The target is a type II toxin-antitoxin system RelE/ParE family toxin from Cyanobacteriota.

Target sequence: MPKLNKRAVVIQDLIDIATYISQDNLDAGDRFLYAVEATFQQIAKLPGIGRFSGFTHPRLTQVRQFPVKGFKNYLIYYQVQEDIIDIMHVFQGSQNIPTILQQELKEEDQE

Starting nanobody, numbered sequentially along its chain: EVQLVESGGGLVQAGGSLRLSCVASGITLSNRILAWYRQPPGNERDWVATIFLQWTVYADSVKGRFTVSRDNAKNTLYLQMNSLEPEDTATYYCWDRRNNIWGQGTLVTVSS

Backbone model:
Amino acid sequence: MPKLNKRAVVIQDLIDIATYISQDNLDAGDRFLYAVEATFQQIAKLPGIGRFSGFTHPRLTQVRQFPVKGFKNYLIYYQVQEDIIDIMHVFQGSQNIPTILQQELKEEDQE
Amino acid sequence: EVQLVESGGGLVQAGGSLRLSCVASGITLSNRILAWYRQPPGNERDWVATIFLQWTVYADSVKGRFTVSRDNAKNTLYLQMNSLEPEDTATYYCWDRRNNIWGQGTLVTVSS
């Protein structure tokens, strides 16, 4: 069973989204967090379940996306590299995701 | 009514260890995103570690040296700090995401 690796930035994604959702309904923020964890486990069991995102950047062509159970507007972006599932971000689907990911690649290259 | 109270800070020599505690009242800490932050003297508050369910995430600067944990029976969040360095000198705060509540902080001073 592949090892699920969650990038450190993902916890910040979850904090931001749960806080946003909680402004309208505190319990919905909690349900979102549990739904995300359940969806991570579903991806771990079946890494191919998410569709390819269709990003054209050469280093992002293998990125998949899969909606958070019960929160269809929020997508988990991940890639599968042999025995590792790399959870990269959780974003609302309306965000400019390719631009965000490309900028992160540039920052990693400039470390 | 809702409070987080940190304790366990103090003066320690480099290479030493401390365990910080954050006791909650008026809320339950179970099943929450909880975090430790620290504010070095004269600097901004920096993230240290987060715990949610079984998932723990650490800042690169503390990874392998610090361990966050939670005791639901005591309603307490812990930060075990090993191999302390002078750069770890800061006031340490616990934070509850759900209510956006901070503790008063506990000072850790690491001497060289």
């Amino acid at each position: 069973m592949p090892k699920l690796n969650k990038r450190a930035v993902v916890i910040q994604d979850l904090i931001d989204i749960a806080t946003y959702i909680s402004q309208d309904n505190l319990d919905a923020g909690d349900r979102f967090l549990y739904a995300v964890e359940a969806t991570f486990q579903q991806i771990a069991k079946l890494p191919g379940i998410g569709r390819f995102s269709g990003f054209t950047h050469p280093r992002l062509t293998q990125v998949r996306q899969f909606p958070v159970k019960g929160f269809k507007n929020y997508l988990i972006y991940y890639q599968v590299q042999e025995d590792i599932i790399d959870i990269m971000h959780v974003f609302q689907g309306s965000q400019n995701i390719p631009t965000i990911l490309q900028q992160e690649l540039k920052e990693e290259d400039q470390e | 009514e809702v409070q987080l109270v940190e304790s366990g800070g103090g003066l320690v020599q480099a290479g030493g260890s401390l365990r910080l505690s954050c006791v909650a009242s008026g809320i339950t800490l179970s099943n929450r995103i909880l975090a430790w932050y620290r504010q070095p003297p004269g600097n901004e508050r920096d993230w240290v570690a987060t715990i949610f369910l079984q998932w723990t995430v650490y800042a690169d600067s503390v990874k392998g040296r610090f361990t966050v944990s939670r005791d639901n029976a005591k309603n307490t969040l812990y930060l075990q700090m090993n191999s302390l360095e002078p750069e770890d000198t800061a006031t340490y705060y616990c934070w509850d995401r759900r209510n956006n509540i901070w503790g008063q902080g506990t000072l850790v001073t690491v001497s060289s």

Every structure and binding outcome here comes from computation, not measurement.

Problem: The starting design is the first parent. What does the swap N31D do in its CDR1?

Solution: It is predicted to diminish binding sharply. The binder's N31 rests against the target's Y34 and hydrogen-bonds to it, but the variant has no reliable pose. Aspartate has a similar shape and can also accept hydrogen bonds, so the contacts don't explain the drop.

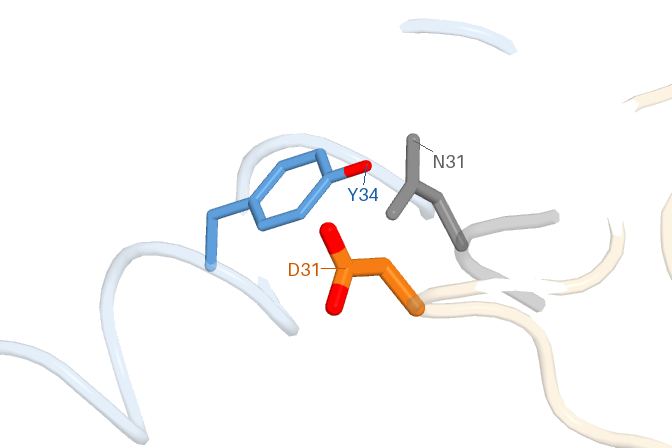
N31D beside the target's Y34, with the old side chain gray, the new one orange and target residues blue. The close-ups each come from a single predicted structure, whose polar contacts are dashed; only those that persist from model to model count as bonds in the text.

Problem: How do T50L and L53I fare together in CDR2?

Solution: The design ranks far lower, with no dependable pose. The parent's T50 touches the target's I11, and its L53 touches the target's E37. Leucine may be too bulky at 50, though either swap could be responsible.

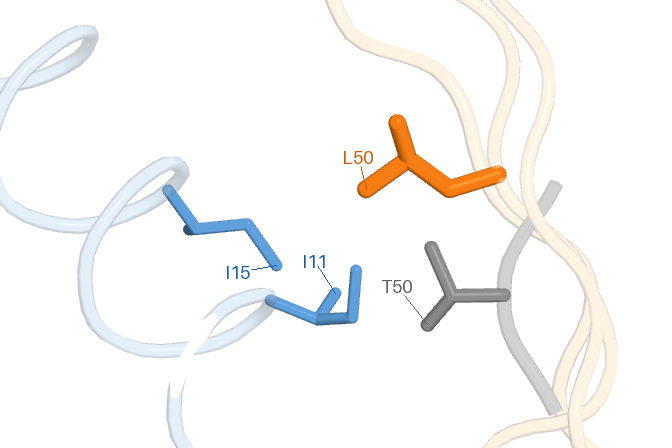
T50L near the target's I11 and I15.

Problem: What about W55Q in CDR2 with R98N in CDR3?

Solution: This is expected to be a much weaker binder, and its placement is uncertain. The parent's W55 covers the target's K6, V10, I11, L14 and F40, while its R98 lies against L26 and forms salt bridges with D27 and D30. Two neutral amides probably cannot replace a broad ring and a positive charge.

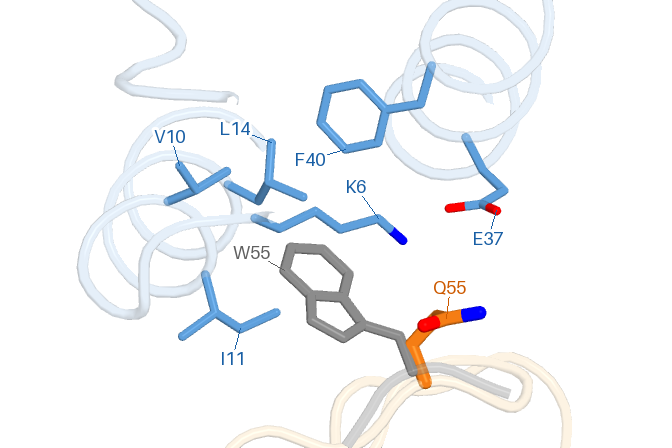
W55Q, overlaid on the parent's pose, among the target's K6, V10, I11, L14 and F40.

Problem: What happens with L53A alone?

Solution: The swap is predicted to be neutral, so the parent stays. The binder's L53 touches the target's E37, whereas alanine makes no lasting contact. A greasy side chain against a charged one apparently contributes little.

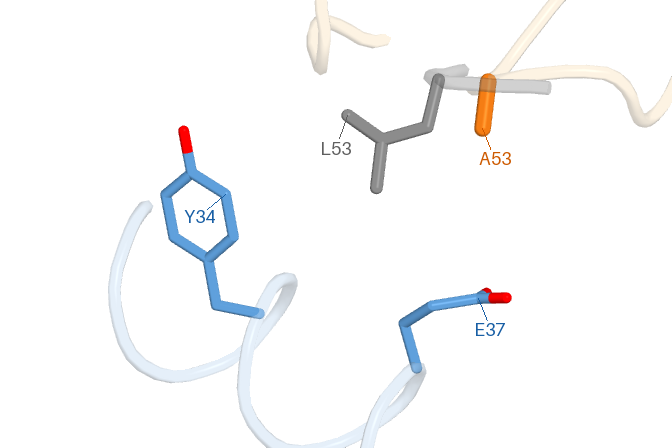
L53A near the target's Y34 and E37.

Problem: How does T50D compare with the parent?

Solution: It is predicted to be strongly deleterious, and no trustworthy pose emerges. The binder's T50 sits against the target's I11, where a carboxylate would probably lose water without gaining a polar partner.

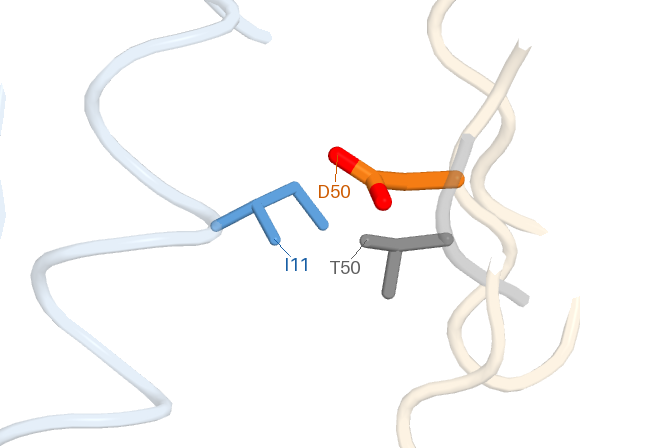
T50D beside the target's I11.

Problem: What comes of pairing W55E with R98I?

Solution: The design is predicted to bind far more weakly and cannot be placed with confidence. Glutamate brings charge to the largely nonpolar target patch under the binder's W55, and isoleucine cannot form R98's salt bridges with the target's D27 and D30. Either could be costly.

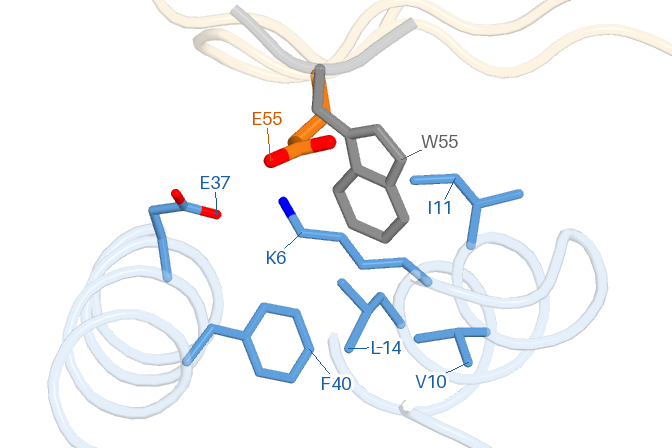
W55E, overlaid on the parent's pose, near the target's K6, V10, I11, L14 and F40.

Problem: What is the effect of F52I and L53P, neighbors in CDR2?

Solution: They rank far lower, without a convincing pose. The parent's F52 leans on the target's L33, and its L53 on E37. Since alanine is tolerated at 53, the loss of the ring at 52 or proline's constraint on the backbone seems a likelier cause than the loss of leucine.

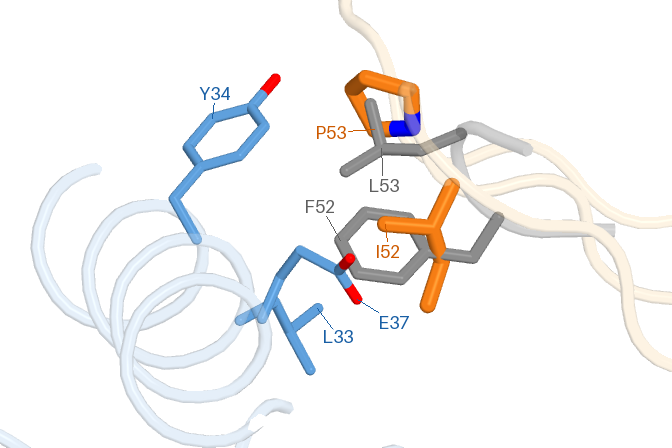
F52I and L53P facing the target's L33, Y34 and E37.

Problem: Where do T50W and W55Y leave the design?

Solution: They are predicted to diminish binding greatly, and the pose is unresolved. Both parent residues touch the target's I11. Tryptophan may overcrowd position 50, while tyrosine offers a smaller, more polar ring at 55.

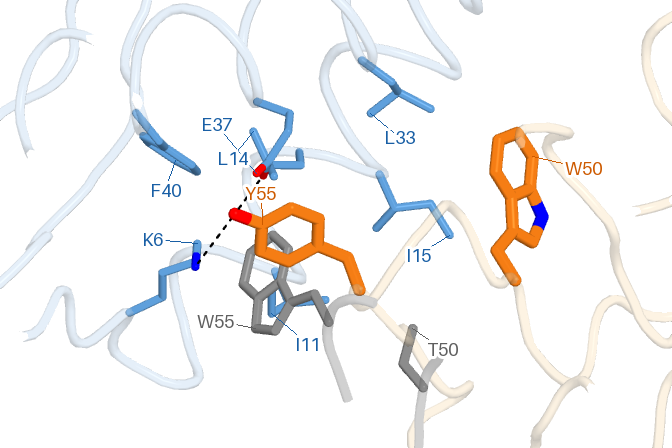
T50W and W55Y around the target's K6, I11, L14 and I15.

Problem: What happens when N31D is combined with T50A?

Solution: The pair is predicted to boost binding, and this design becomes the parent. The binder's D31 keeps asparagine's packing and hydrogen bond with the target's Y34. A50 only grazes the target's I11, while the binder's I33 gains contacts with I11 and L14, and W55 lets go of L14.

Because N31D alone ranks far lower, T50A makes the difference here. A smaller residue at 50 plausibly lets the neighboring nonpolar surfaces settle together.

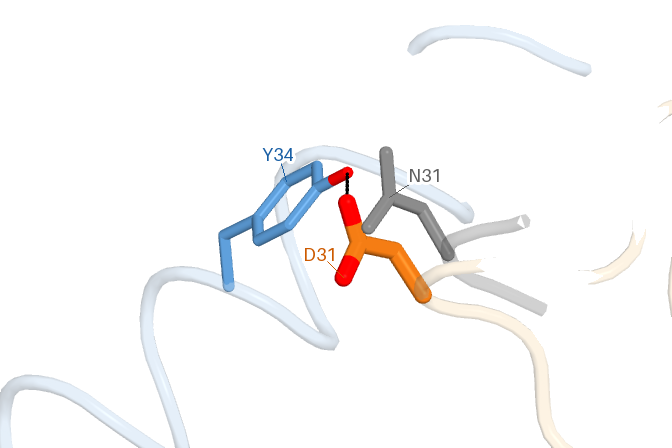
N31D next to the target's Y34.

Problem: On this parent, what do F52L and R98V do?

Solution: The result is expected to be a far weaker binder, with no credible pose. Leucine replaces the ring resting on the target's L33, and valine removes the charge paired with the target's D27 and D30. This design cannot separate the two effects.

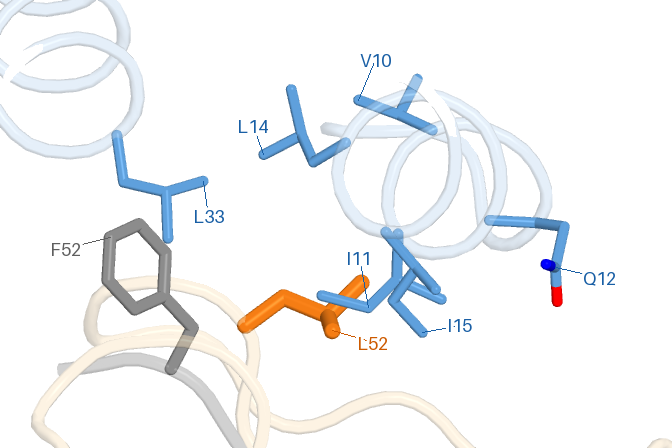
F52L, overlaid on the parent's pose, near the target's I11, L14, I15 and L33.

Problem: And F52L by itself?

Solution: It too ranks far lower and lacks a reliable pose. Leucine is nonpolar like phenylalanine, so the surface around the target's L33 seems to need the ring's size or flat shape as well.

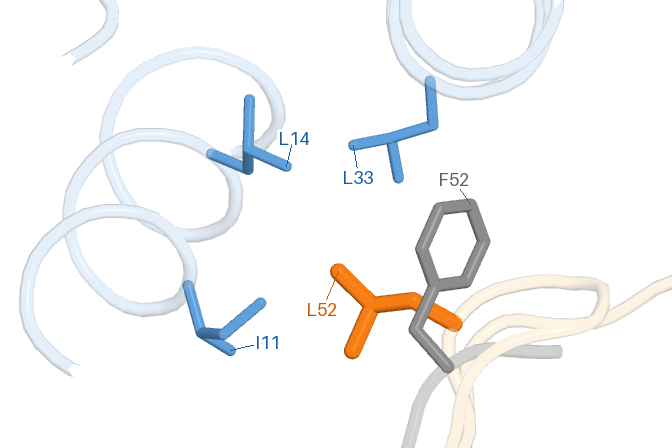
F52L beside the target's I11, L14 and L33.

Problem: How does the parent respond to I33L in CDR1 plus R97F in CDR3?

Solution: The design is predicted to bind more weakly. The binder's new L33 keeps the target's I11 and L33 but loses L14 and I15. At 97, arginine touches the target's I15 and A18 and hydrogen-bonds to T19, whereas phenylalanine only packs, against A18, T19 and L33.

The binder's W55 regains L14, and its D31 adds a backbone hydrogen bond to Y34. Losing the polar bond at 97 may outweigh these gains, though neither swap is isolated.

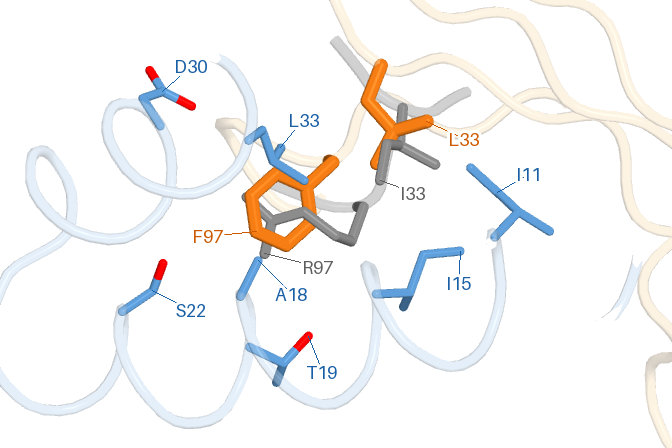
I33L and R97F among the target's I11, I15, A18, T19 and L33.

Problem: What does S30R in CDR1 do alongside A50T?

Solution: The combination is predicted to be highly deleterious and gives no settled pose. The binder's S30 has no steady contact, and its A50 just brushes the target's I11. Restoring threonine recreates the D31 and T50 pairing of the first design, which could account for the drop, although the arginine may contribute.

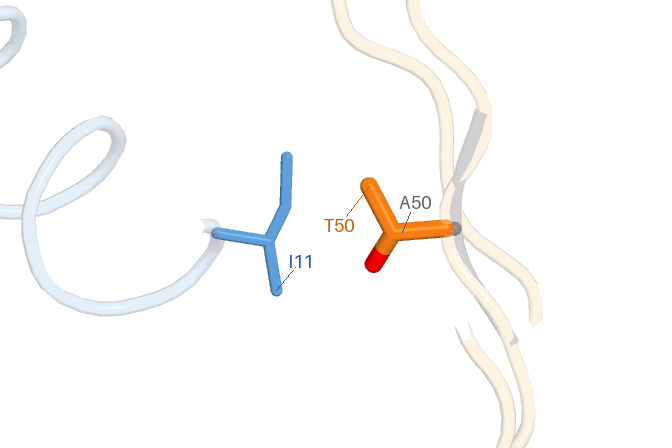
A50T, overlaid on the parent's pose, beside the target's I11.

Problem: What does R97Q do alone?

Solution: It is predicted to be beneficial and is carried forward into the parent. Glutamine gives up arginine's contact with the target's I15 but still touches A18 and hydrogen-bonds to T19. A shorter, neutral side chain may supply that bond without the cost of partly burying a charge.

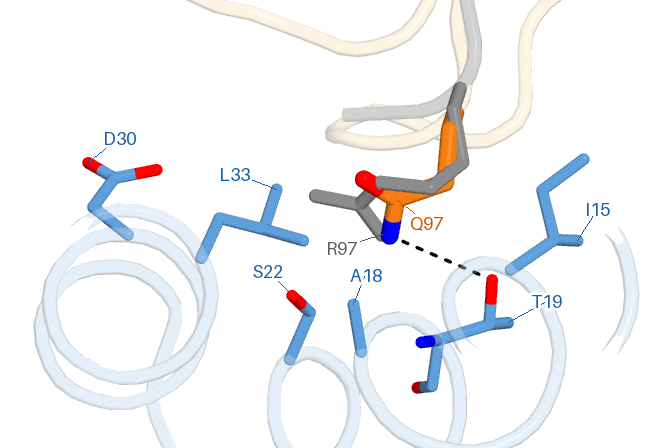
R97Q near the target's I15, A18, T19 and S22.

Problem: How do F52V and W55Y work out?

Solution: This design ranks much lower. The binder's V52 scarcely reaches the target's I11 and L33, and its Y55 touches K6 and E37, abandoning V10 and I11. The pose shifts: the binder's R32 gains a salt bridge with the target's D30, but its D31 loses Y34 and its I33 loses I11. Shrinking both aromatic residues seems to loosen the nonpolar core.

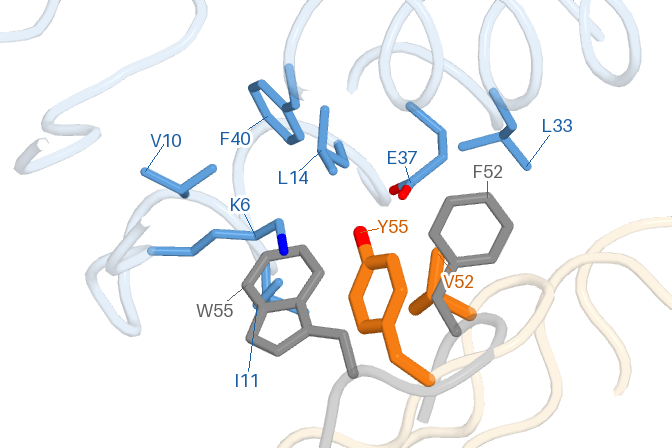
F52V and W55Y near the target's K6, V10, I11, L33 and E37.

Problem: What follows from F52L with Q97K?

Solution: Binding is predicted to be far weaker, and the pose is undetermined. Lysine returns a charge to the spot beside the target's A18 and T19. However, F52L alone ranks far lower on an earlier parent, so this says little about lysine.

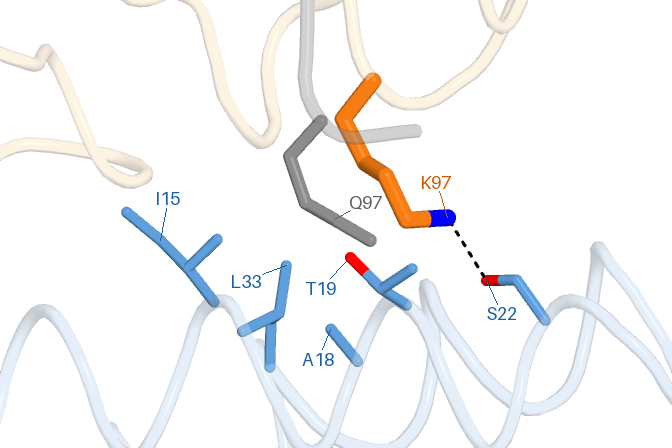
Q97K near the target's A18, T19 and S22.

Problem: What do L53F and W55D bring to CDR2?

Solution: They are predicted to diminish binding steeply. The binder's F53 adds the target's Y34 to its contact with E37. D55 forms a salt bridge with the target's K6, but loses V10 and I11 and sits near the like-charged E37. The binder's I33 and W47 also lose I11, although F52 picks up I11 and L14. The salt bridge probably cannot repay the lost packing and the repulsion.

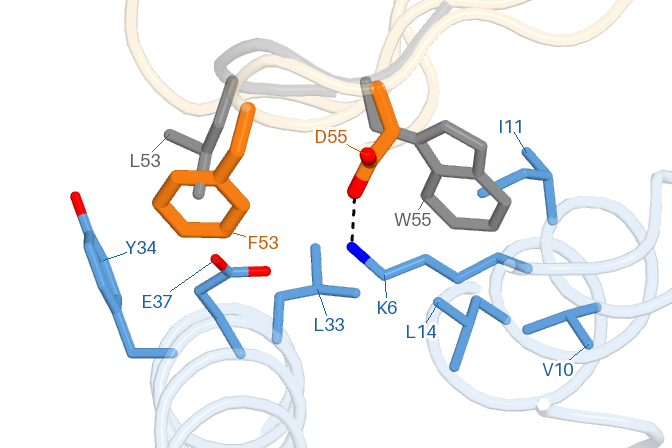
L53F and W55D facing the target's K6, V10, I11, Y34 and E37.

Problem: What is the result of D31G with I33L in CDR1?

Solution: The design is expected to be a stronger binder and replaces the parent. The binder's G31 no longer packs against the target's Y34 but hydrogen-bonds to it through the backbone, and the binder's L53 now touches that ring. Leucine at 33 keeps the target's I11, I15 and L33, dropping L14.

The binder's Q97 trades its hydrogen bond with T19 for bonds to S22 and the backbone of A18. Glycine may let the loop settle more comfortably, but the credit belongs to the pair.

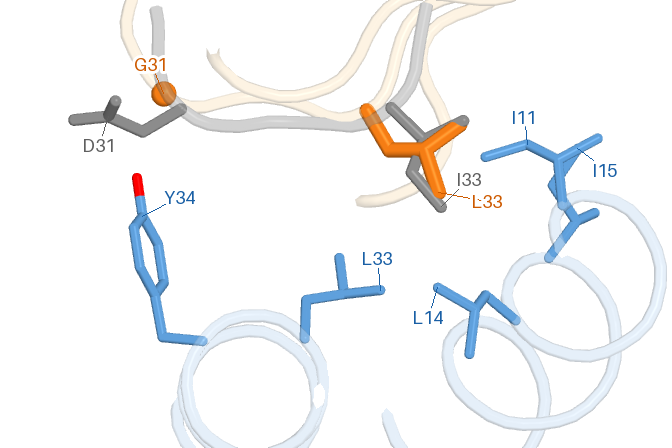
D31G and I33L near the target's I11, I15, L33 and Y34.

This last design is the best overall. With N31G, I33L, T50A and R97Q relative to the start, it is predicted to bind far more tightly, through a confidently modelled interface.

Final sequence: EVQLVESGGGLVQAGGSLRLSCVASGITLSGRLLAWYRQPPGNERDWVAAIFLQWTVYADSVKGRFTVSRDNAKNTLYLQMNSLEPEDTATYYCWDQRNNIWGQGTLVTVSS

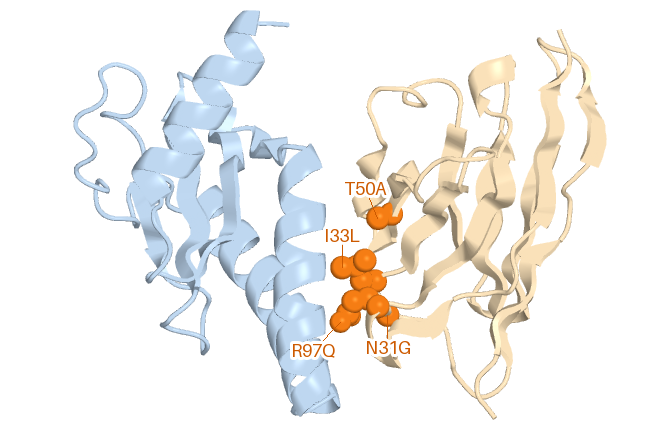
The final complex, with the target pale blue, the binder pale orange and side chains that differ from the start as orange spheres.

The predictions favor a binder that covers the target's nonpolar helical surface around I11, L14, I15 and L33. The binder's L33, W47, F52, W55, V57 and W95 provide that cover, with a small alanine at 50. The ring at 52 has direct support from a single swap. W55 looks important too, though it is only ever changed alongside another residue.

Around this core, the predictions favor a neutral hydrogen-bonding glutamine at 97 for the target's A18 and S22, and arginine at 98 for its D27 and D30, though R98 is also never tested alone. The target's Y34 can be met by the backbone of a glycine at 31, and position 53 tolerates alanine. The changes to avoid are bulk or charge at 50, smaller side chains at 52 and, less certainly, giving up the tryptophan at 55 or the positive charge at 98.